# A minibinder for FAD:protein FMN transferase, swap by swap

The target was FAD:protein FMN transferase from Coriobacteriia.

Target sequence: MVSRNFFRFNTTNIISAETDNEDILDEAVEWCDRYELLFSRVDPASELFRLNSAEGRPTAVDAELAAFIETALSYCREVDGLFDVTMGSATQLWNFKDCMIPARDDVAAALRHVDYRGVIVNDAVVTLRDPLACVDLGGIAKGYIADGILALLRERGVEHALVNLGGNVAVMGGKPDGAPWRVGVRRPLPSSSMPLLDSFAVLALRDGSAVTSGIYERAFEQDGKLYHHILDPRTGFPAETDLLSATVVAQSSLDADGYTTALIMMGADRALAFAEQHPALEAVLVTTEGDVLATSGIGDRVLFELLG

Starting binder: GLTFDDVTEWGYEFNDDTVDVDILYEEGLFFGRVPRSLLDPDASRQEQLETAVDLNFEHIDAVQ

Every structure and outcome here was computed, and none was measured at the bench.

## Step 1

Swapping binder glutamate 26 to isoleucine and leucine 55 to glycine was predicted to be strongly affinity-reducing, so the starting design remained the template for further swaps. The Glu26 backbone had hydrogen-bonded to target Lys175, and Leu55 had grazed target Leu196. The variant could not be placed reliably. Glycine may have destabilized the binder's helix, though neither swap was tested alone.

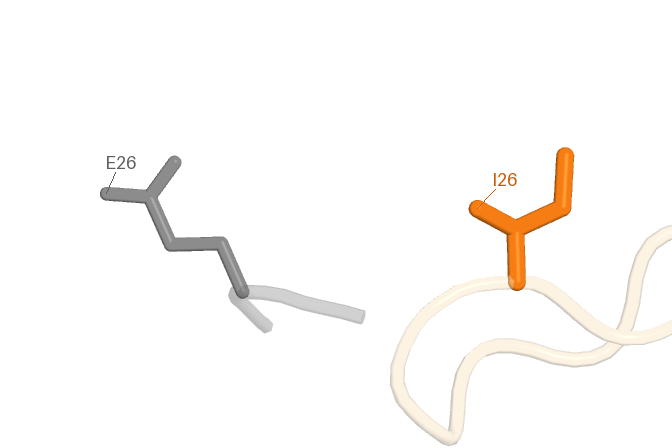
Glutamate 26 to isoleucine is overlaid on the template's pose, old side chain gray and new orange, with no target residue (otherwise blue) near enough to draw. Dashes in these pictures mark polar contacts in a single prediction; the discussion ignores those that don't recur across predictions.

## Step 2

Changing threonine 8 to glutamine and glycine 32 to asparagine was expected to leave the binder far less able to bind, and both swaps were dropped. The original residues had only brushed target Ser3 and Asp198, respectively, yet no convincing complex emerged. Such light contacts did not explain the loss.

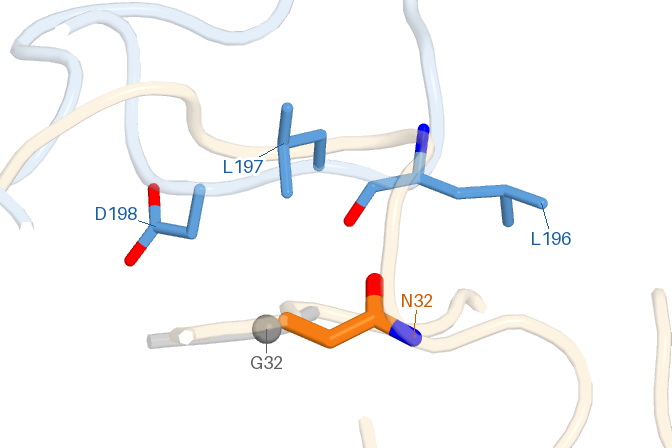
Glycine 32 to asparagine is overlaid on the template's pose beside target Leu196, Leu197 and Asp198.

## Step 3

The variant with tryptophan 10 to valine and histidine 59 to glutamate showed greatly reduced predicted binding and was set aside. Binder Trp10 had made a backbone hydrogen bond to target Asn5, while His59 had rested against target Leu196 and Leu197. With no dependable pose for the variant, the cause stayed unclear.

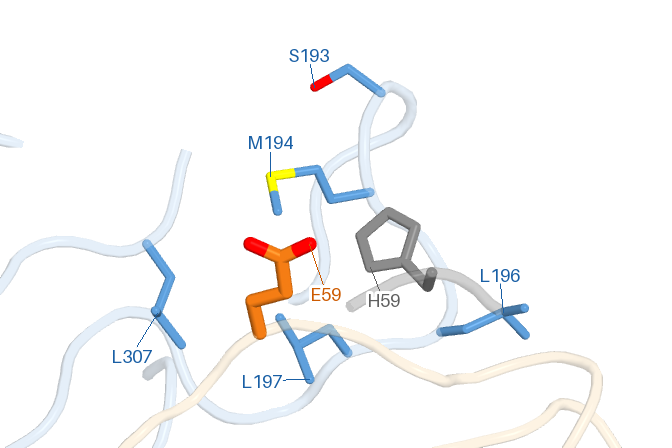
Histidine 59 to glutamate is overlaid on the template's pose near target Met194, Leu196 and Leu197.

## Step 4

The binder bearing histidine 59 to glutamate and isoleucine 60 to phenylalanine was modelled to stick better than the template, and replaced it. On the helix, Glu59 kept the packing against target Leu196 and Leu197. Where Ile60 had skimmed target Leu197, the larger Phe60 lay against both it and Leu307.

Binder Val63 also gained packing and a backbone hydrogen bond with target Gly308, although binder Phe30 lost target Leu307 and binder Glu26 lost target Lys175. A better-seated helix may have outweighed those losses, with the credit belonging to the pair.

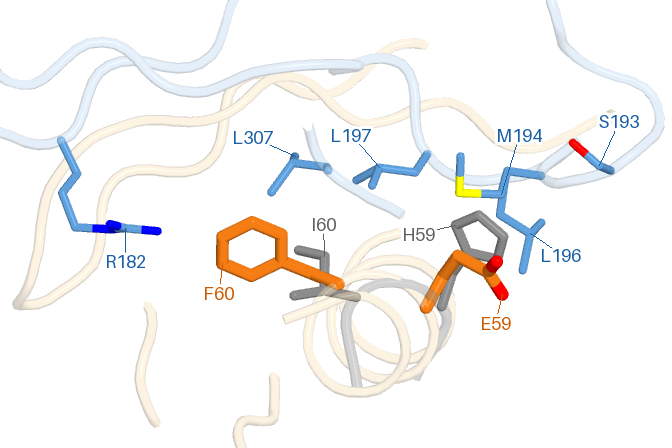
Histidine 59 to glutamate and isoleucine 60 to phenylalanine appear with target Met194, Leu196, Leu197 and Leu307.

## Step 5

With glycine 11 to alanine and phenylalanine 31 to proline applied to the binder, computed binding went sharply down, and the template stood. Gly11 had lain lightly against target Thr12 and Ile14. Phe31, in the third strand, had contacted target Gly167, Gly184, Arg186 and Asp198, its backbone bonding to Asp198 and Ser199. Proline lacks both the aromatic ring and the amide hydrogen, a plausible reason why no credible pose remained, although the alanine may have contributed.

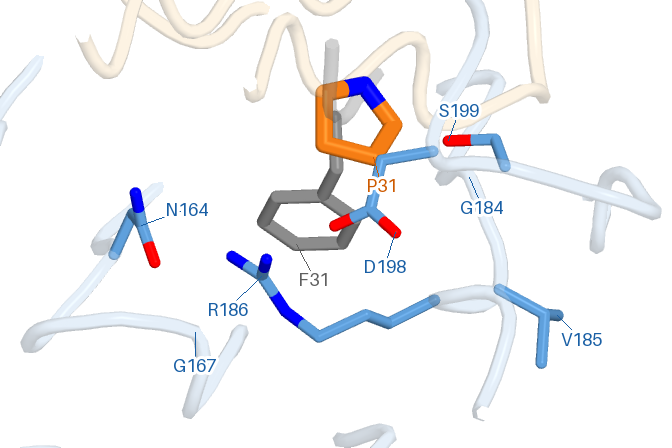
Phenylalanine 31 to proline is overlaid on the template's pose among target Gly167, Gly184, Arg186, Asp198 and Ser199.

## Step 6

Against the template, the variant with tryptophan 10 to tyrosine and tyrosine 25 to isoleucine was predicted to bind far more weakly and was discarded. Binder Trp10 had bonded to target Asn5 through its backbone, and Tyr25 had scarcely reached target Arg182. The variant's placement was uncertain, and those contacts offered no clear reason.

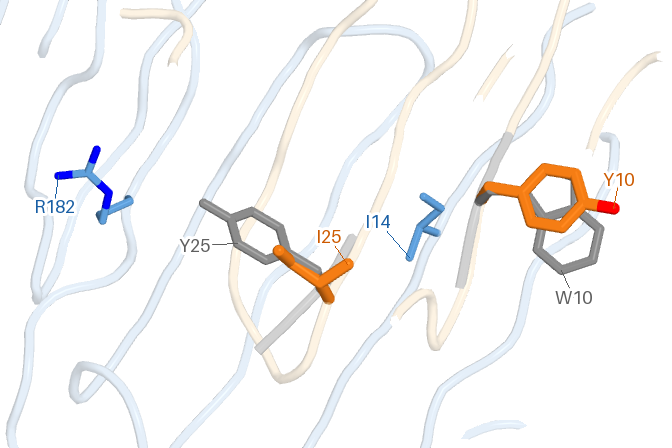
Tyrosine 25 to isoleucine and tryptophan 10 to tyrosine are overlaid on the template's pose with target Ile14 and Arg182.

## Step 7

Swapping leucine 29 to isoleucine and asparagine 56 to valine was computed to be affinity-enhancing, and both entered the template. Binder Ile29 kept the backbone bonds to target Arg182 and Gly184, while its packing spread from target Asn164 and Val169 to include Leu162 and Val183. On the helix, Asn56 had leaned on target Leu196, whereas Val56 met Leu197. A strand-friendly, beta-branched residue and a greasier helix face probably suited these largely nonpolar surfaces, even though binder Val63 lost its bond to target Gly308.

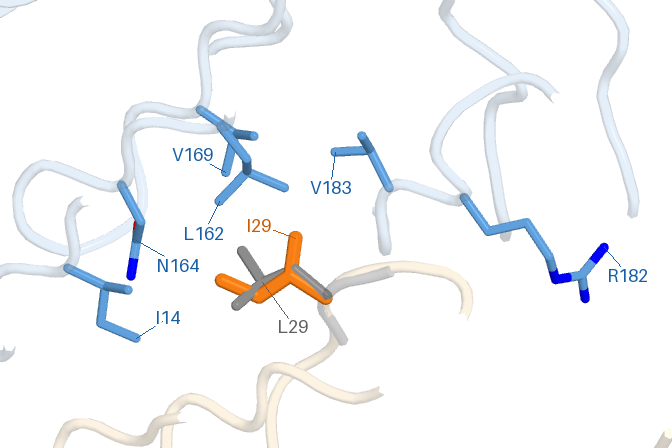
Leucine 29 to isoleucine is shown with target Leu162, Asn164, Val169 and Val183.

## Step 8

Changing tryptophan 10 to valine and glycine 28 to tyrosine was expected to leave the binder better able to bind, and this became the template. Gly28 had hardly touched target Trp181 and Arg182, but Tyr28 laid a ring against target Arg182 and Val202. Val10 gave up the backbone bond to target Asn5, merely brushing it and Ile14.

The binder's Glu26 and Glu27 engaged target Lys175, while its Phe60 drew away from target Leu197 and Leu307. The tyrosine's added surface looked the likelier benefit, but it was not tested alone.

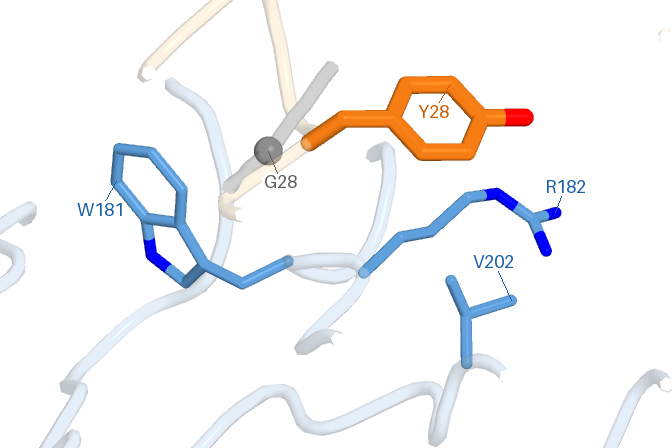
Glycine 28 to tyrosine is shown with target Trp181, Arg182 and Val202.

## Step 9

The variant with aspartate 22 to glutamate and isoleucine 29 to leucine showed much poorer modelled binding and was not kept. Binder Asp22 had hydrogen-bonded to target Asn164, which binder Ile29 also touched. No reliable pose survived. Since leucine had been accommodated at 29 earlier, the longer acid at 22 was the stronger suspect, perhaps because it overshot its partner.

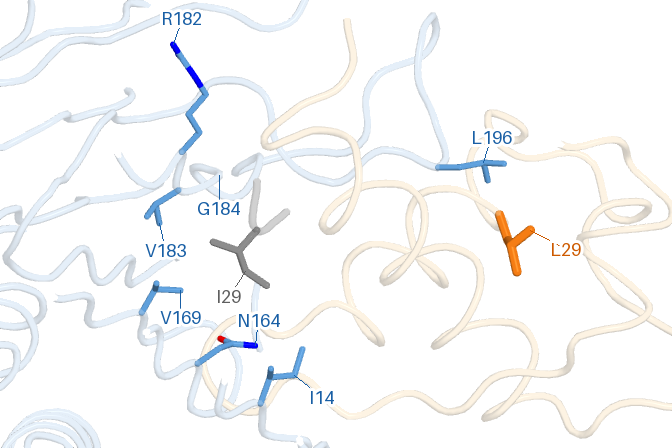
Isoleucine 29 to leucine is overlaid on the template's pose near target Asn164, Val169, Val183 and Gly184.

## Step 10

The binder bearing tyrosine 12 to phenylalanine and glutamate 26 to lysine was predicted to stick about as well as the template, which was retained. Phe12 preserved the backbone bond to target Thr12, for which no ring hydroxyl was needed. Lys26 lost the bond to target Lys175 and only skirted it and Trp181, suggesting that this loop contact mattered little.

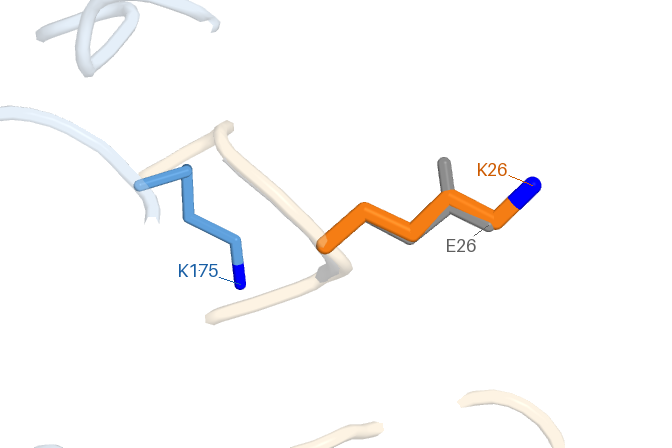
Glutamate 26 to lysine is shown beside target Lys175.

## Step 11

With glutamate 26 to aspartate and isoleucine 29 to leucine applied, computed binding stayed roughly flat, and the template was unchanged. Binder Asp26 traded the backbone bond for a salt bridge with target Lys175. Leu29 kept its backbone pairing but lost target Val183. The effects may have been small or may have cancelled, and either reading pointed further toward binder Glu22 as the trouble in step 9.

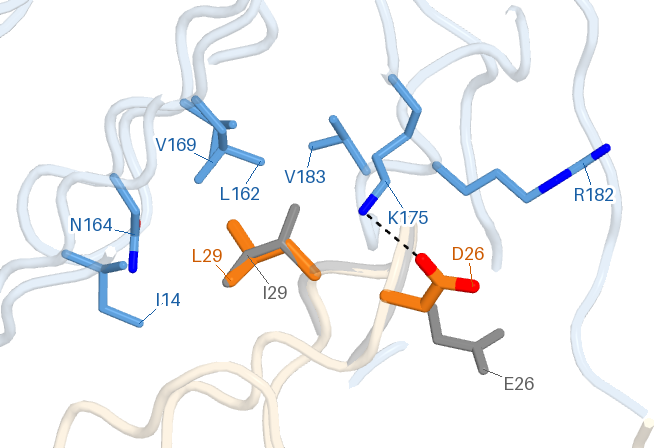
Isoleucine 29 to leucine and glutamate 26 to aspartate appear with target Leu162, Val169, Lys175 and Val183.

## Step 12

Compared with the template, the variant with leucine 24 to lysine and phenylalanine 31 to tyrosine was expected to bind far more weakly and was dropped. Binder Leu24 had covered target Ile14 and Leu162, whereas Lys24 turned to target Trp181. Tyr31 reproduced the phenylalanine's contacts, but binder Glu9 lost its hold on target Arg4 and the Asn5 backbone. Putting a charge at a hydrophobic patch seemed the main cost, though the added hydroxyl could not be cleared.

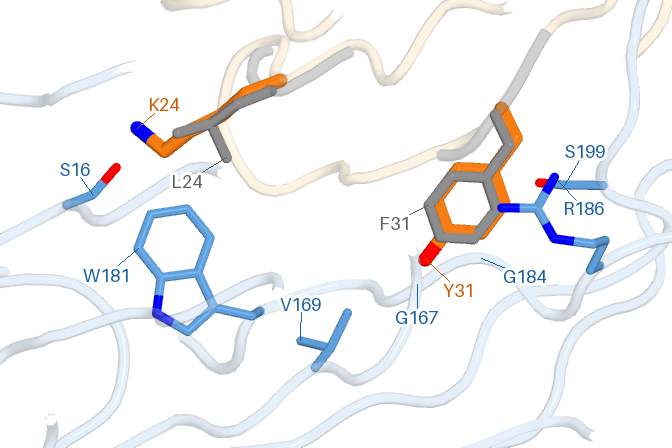
Phenylalanine 31 to tyrosine and leucine 24 to lysine appear with target Gly167, Trp181, Gly184 and Arg186.

## Step 13

Swapping glutamate 9 to phenylalanine and phenylalanine 31 to tryptophan was predicted to be affinity-reducing, so neither was carried forward. Binder Phe9 still lay across target Ser3, Arg4, Asn5 and Ile14, but could not make the glutamate's hydrogen bonds to Asn5. Trp31 kept its backbone bonds and exchanged packing with target Asp198 for Val169. Binder Leu24 and Ile29 lost target Ile14 and Asn164, respectively. Missing polar bonds, crowding by the larger ring, or both may have been responsible.

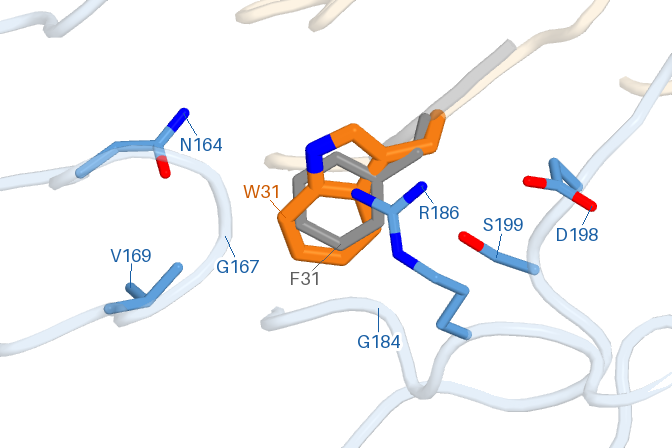
Phenylalanine 31 to tryptophan is shown among target Gly167, Val169, Gly184, Arg186 and Asp198.

## Step 14

Changing glutamate 27 to phenylalanine and phenylalanine 60 to leucine was modelled to leave the binder much less able to bind, and the template stayed. Glu27 had packed against target Lys175 and Arg182, holding the arginine by both a salt bridge and backbone pairing. Phe60 by then only grazed target Leu197. The variant had no trustworthy pose, and losing the acid beside these basic residues was the more likely cause.

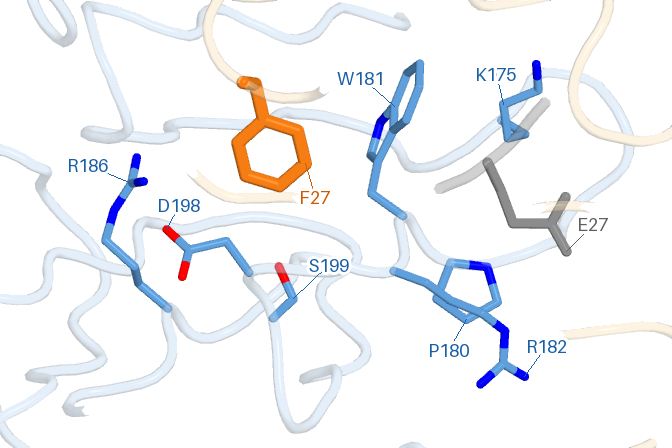
Glutamate 27 to phenylalanine is overlaid on the template's pose near target Lys175, Trp181 and Arg182.

## Step 15

The variant with leucine 38 to methionine and leucine 55 to tyrosine showed essentially unchanged predicted binding and was not adopted. Both binder positions, one in a loop and one on the helix, rested on target Leu196 before and after. Other sizeable, largely nonpolar side chains apparently served just as well.

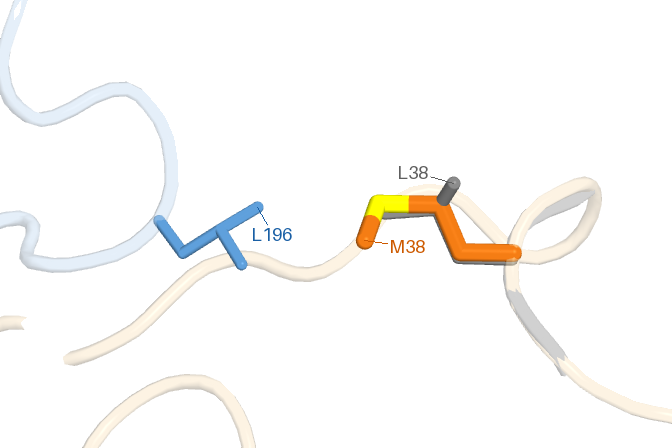
Leucine 38 to methionine is shown beside target Leu196.

## What the predictions favored

The best design came from step 8, with predicted binding far better than the start. It carried Val10, Tyr28, Ile29, Val56, Glu59 and Phe60.

Final binder: GLTFDDVTEVGYEFNDDTVDVDILYEEYIFFGRVPRSLLDPDASRQEQLETAVDLVFEEFDAVQ

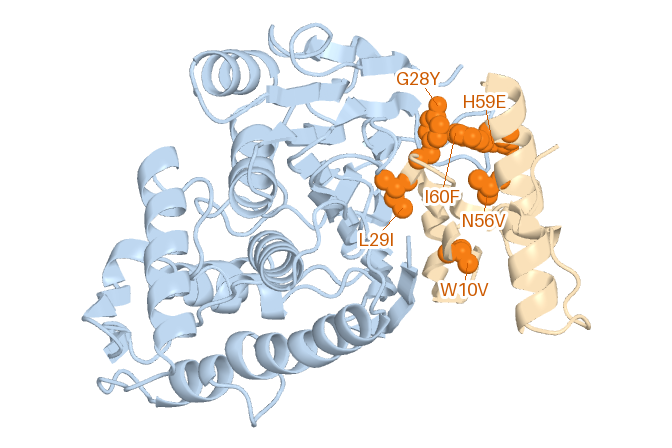
The whole final complex is shown with the target pale blue, the binder pale orange and side chains that differ from the start as orange spheres.

The predictions favored a binder whose third strand paired with the target backbone at Arg182, Gly184 and Asp198. The best version of that strand had tyrosine at 28, a branched aliphatic residue at 29 and phenylalanine at 31. Around it, the favored binder kept a hydrophobic Leu24 over target Ile14 and Leu162, and acids at 9, 22 and 27 facing target Asn5, Asn164 and Arg182, respectively. Its helix covered target Leu196 and Leu197, with Val56 packing against them and Glu59 bonding to their backbone.

Binder positions 12, 26, 38 and 55 tolerated some variation. Because all swaps came in pairs, the cautions remained inferences: the predictions argued against proline or larger rings at 31, charge at 24, a longer acid at 22, aromatic replacements at 9 or 27, and glycine at helix position 55.